The target is a RelE/StbE-family mRNA interferase toxin from a type II toxin-antitoxin system of Candidatus Uhrbacteria.

Target sequence: MDIVYQPMFLRRLKALTPTVQATVIAKVLLFADLKNHQTLGVHKLHGRLKDRYGFSVTPSIRIVFCYTTTKPREAHLLTVGPHDVYDT

The starting binder is a nanobody (VHH): QVQLQESGGGLVQAGDSLRLSCAASGRTYFINAMGWFRQAPGKEREFVAGIRRFSGRTHYADFVKGRFTISRDNVKNTVYLQMNSLKPEDTAVYYCAAGLTGYRINAEEGYDYWGQGTQVTVSS

Folding the sequences together gives this model.
């Protein structure tokens, strides 16, 4: 599955420490293969994050993403960071 | 910052093969796609091939028609362009490029960092 970084995701990724950046990239590599989505805990978000999805990179760091309607389907990574990324 | 260094260009005869290399260094965690472009004298720079970091999906310009293959070494942060069955019209400066977003990897606008280029000259 193709991965696109949205501007906020890229900005927040750049602000993470090098060790956390490496962990994020390793998880995104796994995420690009749909067979890993259940193990990664990929789940639909609710409320103000309707039509969005999330998964954890570490116990404290999460990714929020959406799918496109294109073929092949893409995942657009919207943001990354601590728990409050789900609140925005 | 990402730095790109091309190598492997040179002078060859029609029908020959060349392999171009592009090594990426610096903040390479942010790279989402890498690609090759070329520019012949008096022409605009054109897309040749691209590869997505995470899916490994490859994209080629129509003129490639199976003659060129892009590949990536996951360990070395290096991409290659294997060019077979070279023709005089393949003569150009070949540029490596790296894109951060992964958007529009078949166009210049999808790429944020560029190498200095390597000359490929194909004589008849």
């Amino acid at each position: 599955m193709d991965i696109v970084y949205q501007p906020m995701f890229l900005r927040r990724l750049k602000a993470l420490t090098p060790t956390v950046q490496a962990t994020v990239i390793a998880k995104v590599l796994l995420f690009a293969d749909l067979k890993n989505h259940q193990t990664l805990g990929v789940h639909k978000l609710h409320g103000r994050l309707k039509d969005r999805y999330g998964f954890s990179v570490t116990p404290s760091i999460r990714i929020v993403f959406c799918y496109t309607t294109t073929k092949p389907r893409e995942a657009h990574l919207l943001t990354v960071g601590p728990h409050d990324v789900y609140d925005t | 910052q990402v730095q790109l260094q091309e190598s492997g260009g040179g002078l060859v005869q029609a029908g020959d093969s060349l392999r171009l290399s592009c090594a990426a260094s610096g903040r390479t965690y942010f790279i989402n796609a890498m690609g090759w472009f070329r520019q012949a004298p008096g022409k605009e720079r054109e897309f040749v091939a691209g590869i997505r970091r995470f899916s490994g999906r490859t994209h080629y310009a129509d003129f490639v028609k199976g003659r060129f293959t892009i590949s990536r070494d996951n360990v070395k942060n290096t991409v290659y362009l294997q060019m077979n069955s070279l023709k005089p019209e393949d003569t150009a400066v070949y540029y490596c490029a790296a894109g951060l977003t992964g958007y529009r990897i078949n166009a210049e606008e999808g790429y944020d960092y560029w190498g200095q280029g390597t000359q490929v000259t194909v004589s008849s």

The site spans the target's N-terminal strand (I3 to Y5), helical residues from P7 to A32, and loop residues including D2, P72 and E74. Numbering is sequential along each chain, with no antibody scheme. All structures and binding effects here are computed, and none has been tested experimentally. Each candidate changes the reference, the best design so far.

## Candidate 1

Binder R52 (CDR2) forms a salt bridge with target D2, while G102 (CDR3) grazes target I3 and V4. Is it true that R52Y with G102T binds more poorly?

Prediction: Yes, far more poorly. Y52 touches D2 without pairing charges, T102 grazes V4, and binder T101 loses its backbone hydrogen bond to target Y5. Either loss could matter.

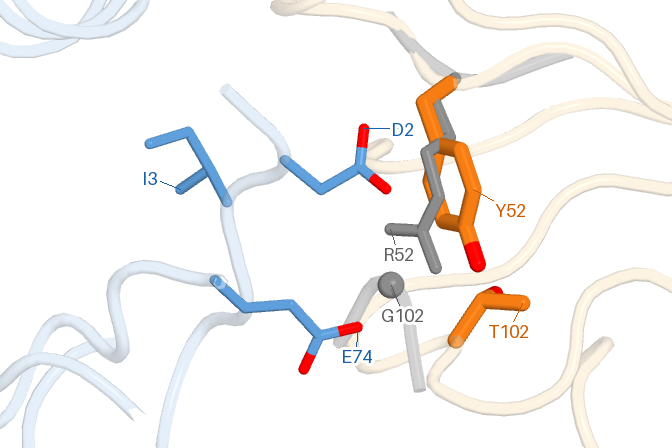
R52Y and G102T near target D2, I3 and E74, with old side chains gray, new ones orange and target residues blue. In every panel, a dashed line is a polar contact in that particular model; some don't hold up in repeat predictions, and the text doesn't count them.

## Candidate 2

Binder F30 (CDR1) lies against target L10, L13, K14 and Q21, and L100 (CDR3) against L10. Are F30I and L100E bad news for binding?

Prediction: No, binding rises, and this becomes the reference. I30 touches only K14, but binder Y29 gains L13 and K14. E100 keeps L10 and pairs with K14, which may help, though neither change is isolated.

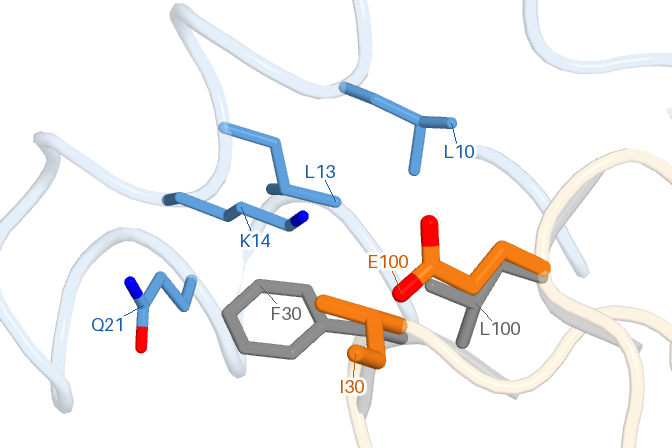
F30I and L100E beside target L10, L13, K14 and Q21.

## Candidate 3

Binder Y29 (CDR1) contacts target L13, K14 and I25 and hydrogen-bonds to Q21; R57 (CDR2) pairs with target D2. Would skipping Y29S with R57D mean missing a better binder?

Prediction: No, binding declines steeply. S29 keeps only the hydrogen bond. D57 puts negative charge beside D2, so repulsion is a likely cause.

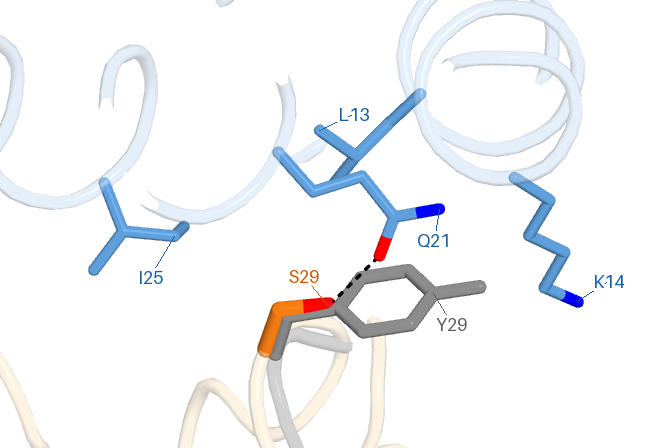
Y29S with target L13, K14, Q21 and I25.

## Candidate 4

Binder R57 both rests against target D2 and forms a salt bridge with it. If we make R57K, do we lose affinity?

Prediction: Yes, affinity falls. K57 keeps the bridge but not the packing, and binder Y29 loses target K14, although binder R52 gains a bridge to target E74. Arginine's broad, flat tip may matter beyond its charge.

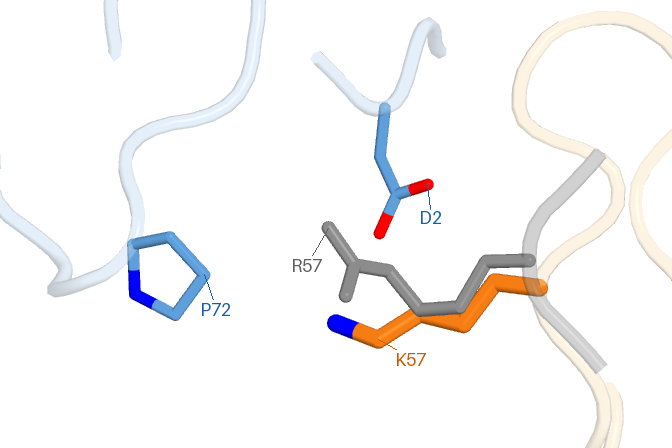
R57K near target D2 and P72.

## Candidate 5

Binder E100 contacts target L10 and pairs with K14, while T101 (CDR3) bonds backbone to backbone with target Y5. Do E100W and T101V improve or spoil binding?

Prediction: They spoil it badly. W100 reaches Y5 and L10, but the salt bridge disappears and V101 makes no stable contact. Bulky tryptophan or branched valine may pull the loop off the strand.

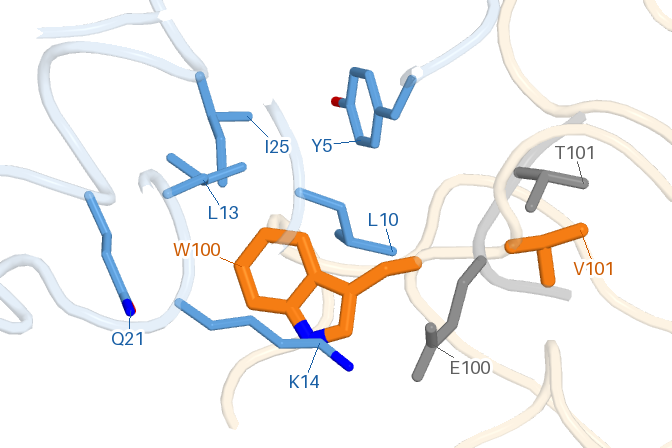
E100W and T101V near target Y5, L10 and K14.

## Candidate 6

Binder F54 (CDR2) nestles among target I3, Y5, I25, V28 and L29. G102 grazes the strand, and Y103 (CDR3) contacts target V4 and hydrogen-bonds to Q6 and H76. Is binding better with F54M, G102A and Y103F?

Prediction: No, much worse. M54 loses I25, A102 still only grazes the strand, and F103 keeps just V4. Flexible methionine may fill the hydrophobic patch less well than a ring.

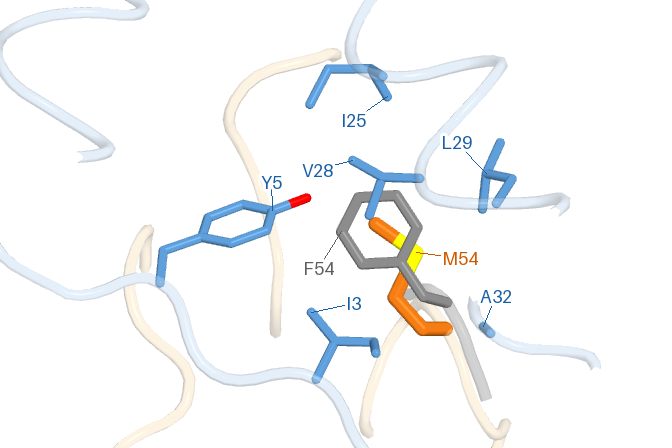
F54M among target I3, Y5, I25, V28 and L29.

## Candidate 7

Binder R52 and R57 both pair with target D2, and T101 bonds to target Y5. A colleague expects R52I, R57Y and T101W to weaken binding; do they?

Prediction: Yes, severely. No reliable bound arrangement emerges, so new contacts are unknown. Removing both positive partners of D2 is a plausible cause.

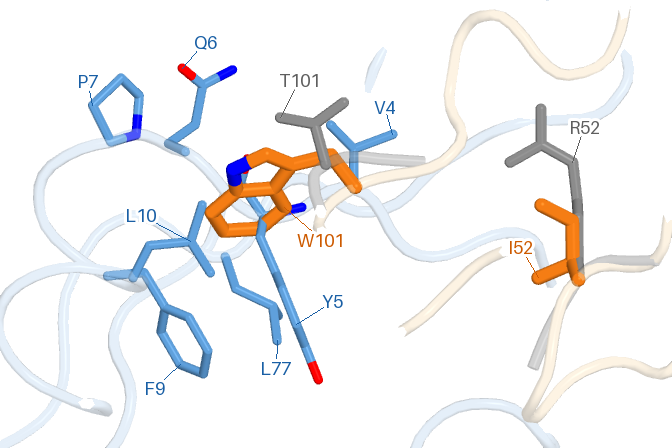
T101W and R52I overlaid on the reference's pose, with target V4, Y5, P7 and L10.

## Candidate 8

Binder Y29 contacts target L13, K14, Q21 and I25, while E100 touches L10 and pairs with K14. Do Y29S and E100L spell trouble?

Prediction: No, binding is comparable, and the reference stays. S29 keeps only its bond to Q21, and L100 only L10. The ring and this salt bridge both appear dispensable here, pointing to R57D as candidate 3's main problem.

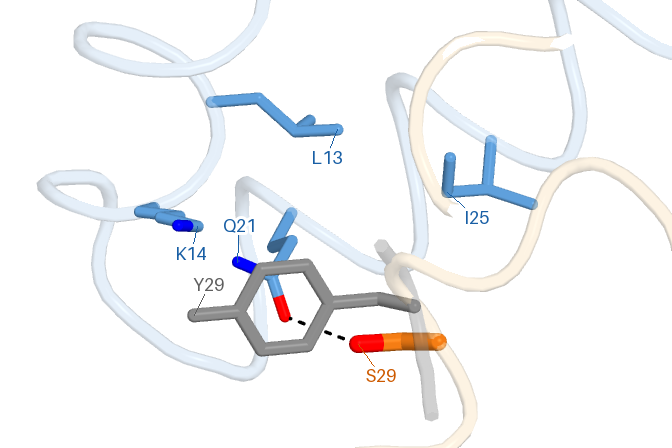
Y29S beside target L13, K14, Q21 and I25.

## Candidate 9

Binder Y29 lies along the target's helices and hydrogen-bonds to target Q21. Would leaving out Y29L cost us a better binder?

Prediction: Yes, it binds better and becomes the reference. L29 trades tyrosine's contacts for target A22, and binder R57 reaches target P72. Leucine may suit this helical surface, but the contacts do not clearly explain the gain.

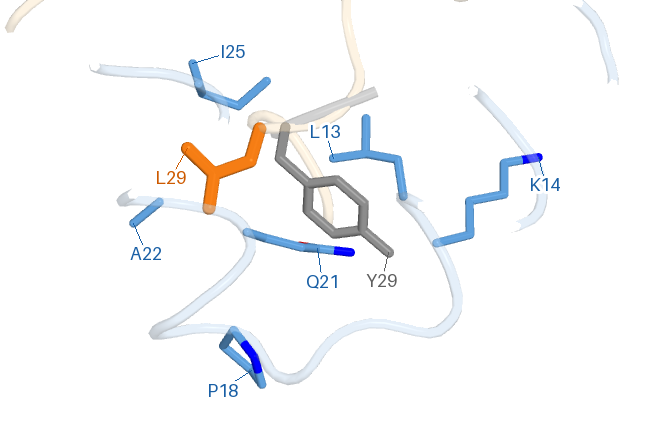
Y29L near target Q21, A22 and I25.

## Candidate 10

Binder R52 and R57 pair with target D2, and R57 also touches P72. Do R52D and R57I cost affinity?

Prediction: Yes, a great deal, and the complex cannot be modelled with confidence. An acid and a hydrophobic residue probably leave D2 without a counter-charge and may repel it.

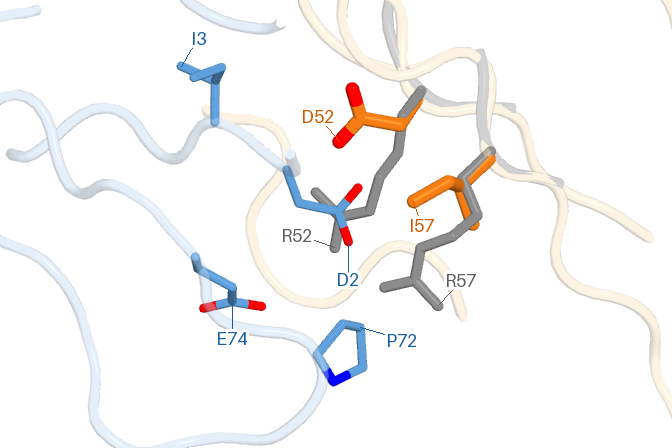
R52D and R57I overlaid on the reference's pose, near target D2, P72 and E74.

## Candidate 11

Binder Y103 now rests against only target V4. Does Y103G tend to help or harm binding?

Prediction: It seems to do neither, and the reference stays. G103 scarcely reaches V4, suggesting that the ring contributes little.

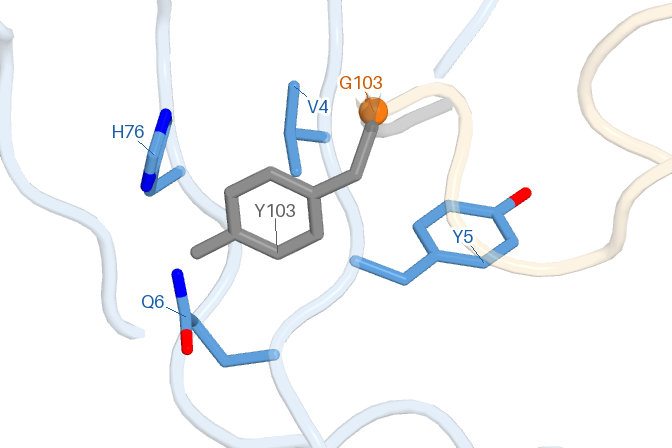
Y103G near target V4, Q6 and H76.

## Candidate 12

Binder F54 fills the hydrophobic patch, S55 (CDR2) hydrogen-bonds to target D2, and Y103 touches target V4. Is the target bound better with F54L, S55R and Y103N?

Prediction: No, far worse. L54 keeps only target V28 and L29, R55 leaves D2 for the backbone of target A32, and N103 retains V4. Since position 103 tolerates glycine, the CDR2 changes are the likelier cause.

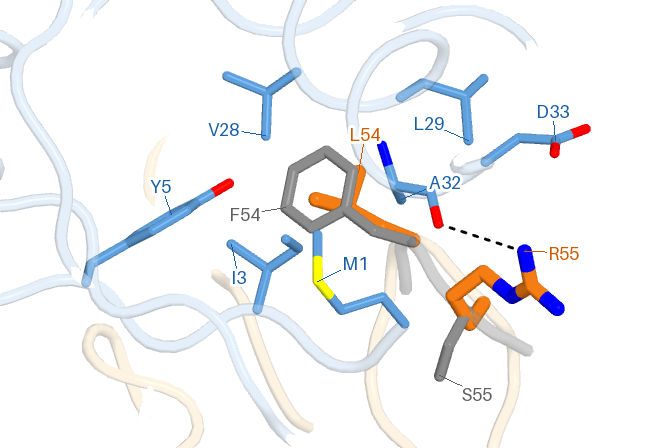
F54L and S55R near target V28, L29 and A32.

## Candidate 13

Binder I30 touches target K14, T101 bonds to target Y5, and Y103 contacts target V4. Is a colleague correct that I30F, T101L and Y103S weaken binding?

Prediction: No, binding strengthens, making this the reference. F30 regains target L10, L13 and Q21, L101 adds packing against Y5 to the backbone bond, and S103 skims V4. Binder R52 also pairs with target E74. Broader hydrophobic contact may explain the gain, though no change is isolated.

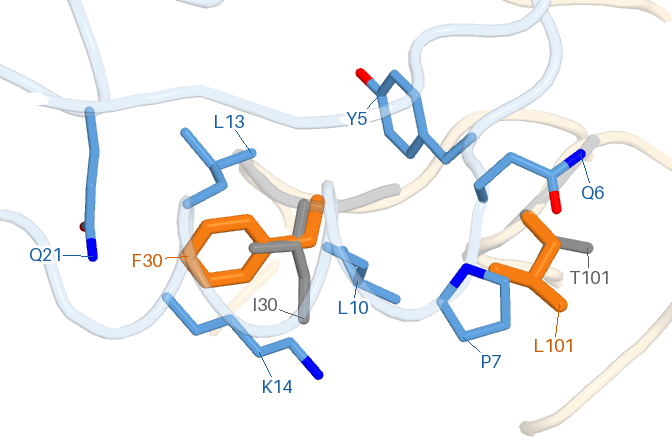
I30F and T101L with target Y5, L10, L13, K14 and Q21.

## Candidate 14

Binder F54 occupies the hydrophobic patch, R57 contacts target D2 and P72, and E100 contacts target L10 and K14. Are F54I, R57H and E100D bad news?

Prediction: Yes, binding suffers greatly. I54 loses target I25 and V28, H57 touches D2 without a salt bridge, and the shorter D100 hardly reaches K14. The losses may add up.

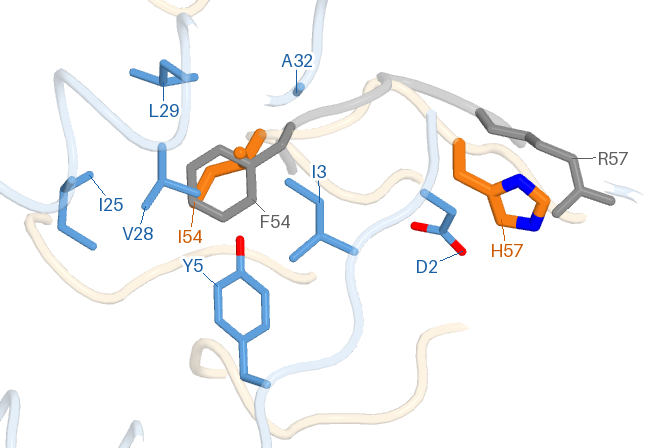
F54I and R57H near target D2, I3, Y5, I25 and V28.

## Candidate 15

Binder N32 (CDR1) hydrogen-bonds to the backbone of target I3 and touches Y5; G102 brushes the same strand. Would dropping N32L with G102R forfeit a better binder?

Prediction: No, binding declines sharply, with no dependable pose. Leucine's side chain cannot hydrogen-bond, and arginine may crowd the strand; either could be responsible.

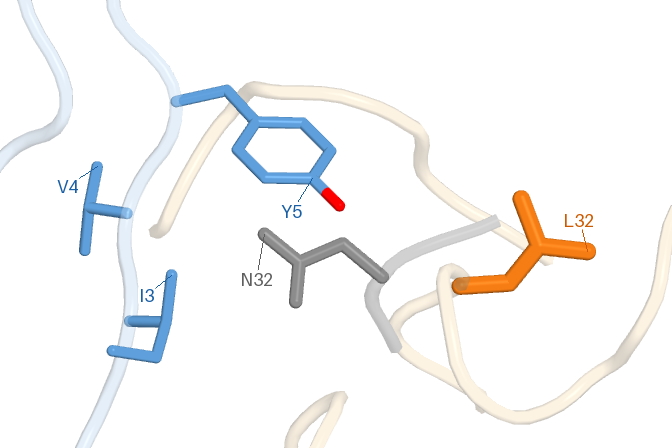
N32L overlaid on the reference's pose, beside target I3, V4 and Y5.

## Candidate 16

Binder S55 touches and hydrogen-bonds to target D2. If we make S55N, is affinity lost?

Prediction: No, it holds about level, and the reference stays. N55 bonds to D2 and the backbone of target M1, while binder R52 loses target E74. Either small polar residue seems adequate.

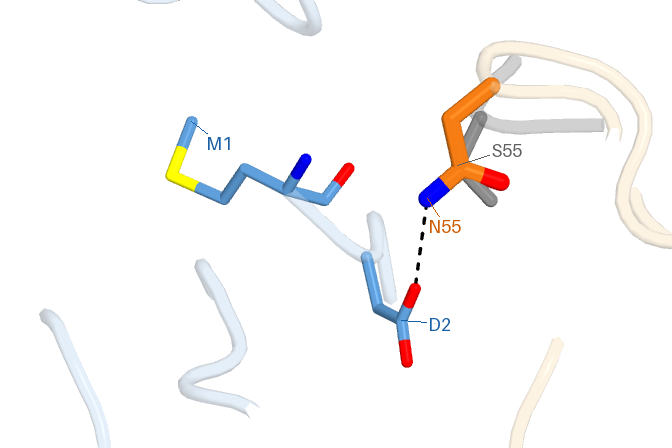
S55N beside target M1 and D2.

## Candidate 17

Binder L29 now contacts target Q21 and I25, while L101 bonds to and lies against target Y5. Do L29Q and L101F improve or spoil binding?

Prediction: Apparently neither, so the reference stays. Q29 keeps I25, and F101 preserves the backbone bond while shifting its packing to target P7 and L10, perhaps an even trade.

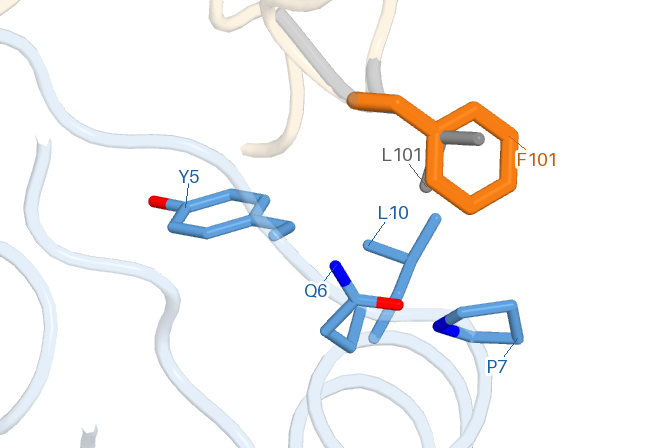
L101F near target Y5, P7 and L10.

## What the target wants

The best design is candidate 13, predicted to bind far better than the start. It carries Y29L, L100E, T101L and Y103S, with F30 restored.

Its sequence: QVQLQESGGGLVQAGDSLRLSCAASGRTLFINAMGWFRQAPGKEREFVAGIRRFSGRTHYADFVKGRFTISRDNVKNTVYLQMNSLKPEDTAVYYCAAGELGSRINAEEGYDYWGQGTQVTVSS

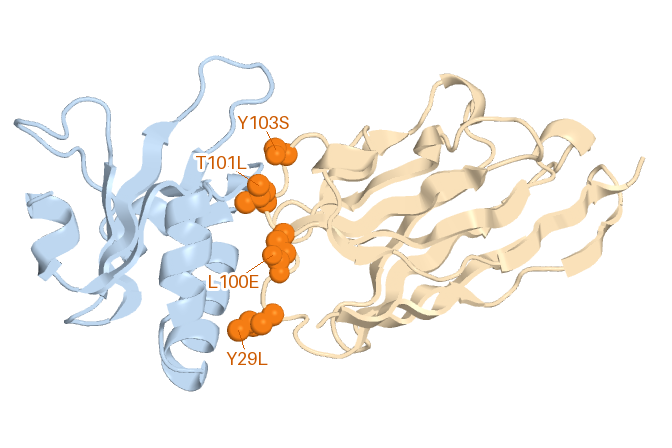
The final complex, with target pale blue, binder pale orange and side chains that differ from the start as orange spheres.

The predictions favor arginines at binder 52 and 57 around target D2, with a small polar residue at 55. Even lysine at 57 falls short. They favor phenylalanine at 54 in the patch formed by target I3, Y5, I25, V28 and L29, although its replacements always come with other changes.

Along the target's strand, they favor keeping binder N32, G102 and the backbone bond from 101 to target Y5, with leucine or phenylalanine at 101 adding packing. On the helices, they favor leucine over tyrosine at binder 29 and a hydrophobic residue at 30. Binder E100 suits target K14 but appears optional, and 103 needs no large side chain.

The models argue against acids near target D2, losing either arginine, non-aromatic residues at binder 54, and changes that break the hydrogen bonds to the strand.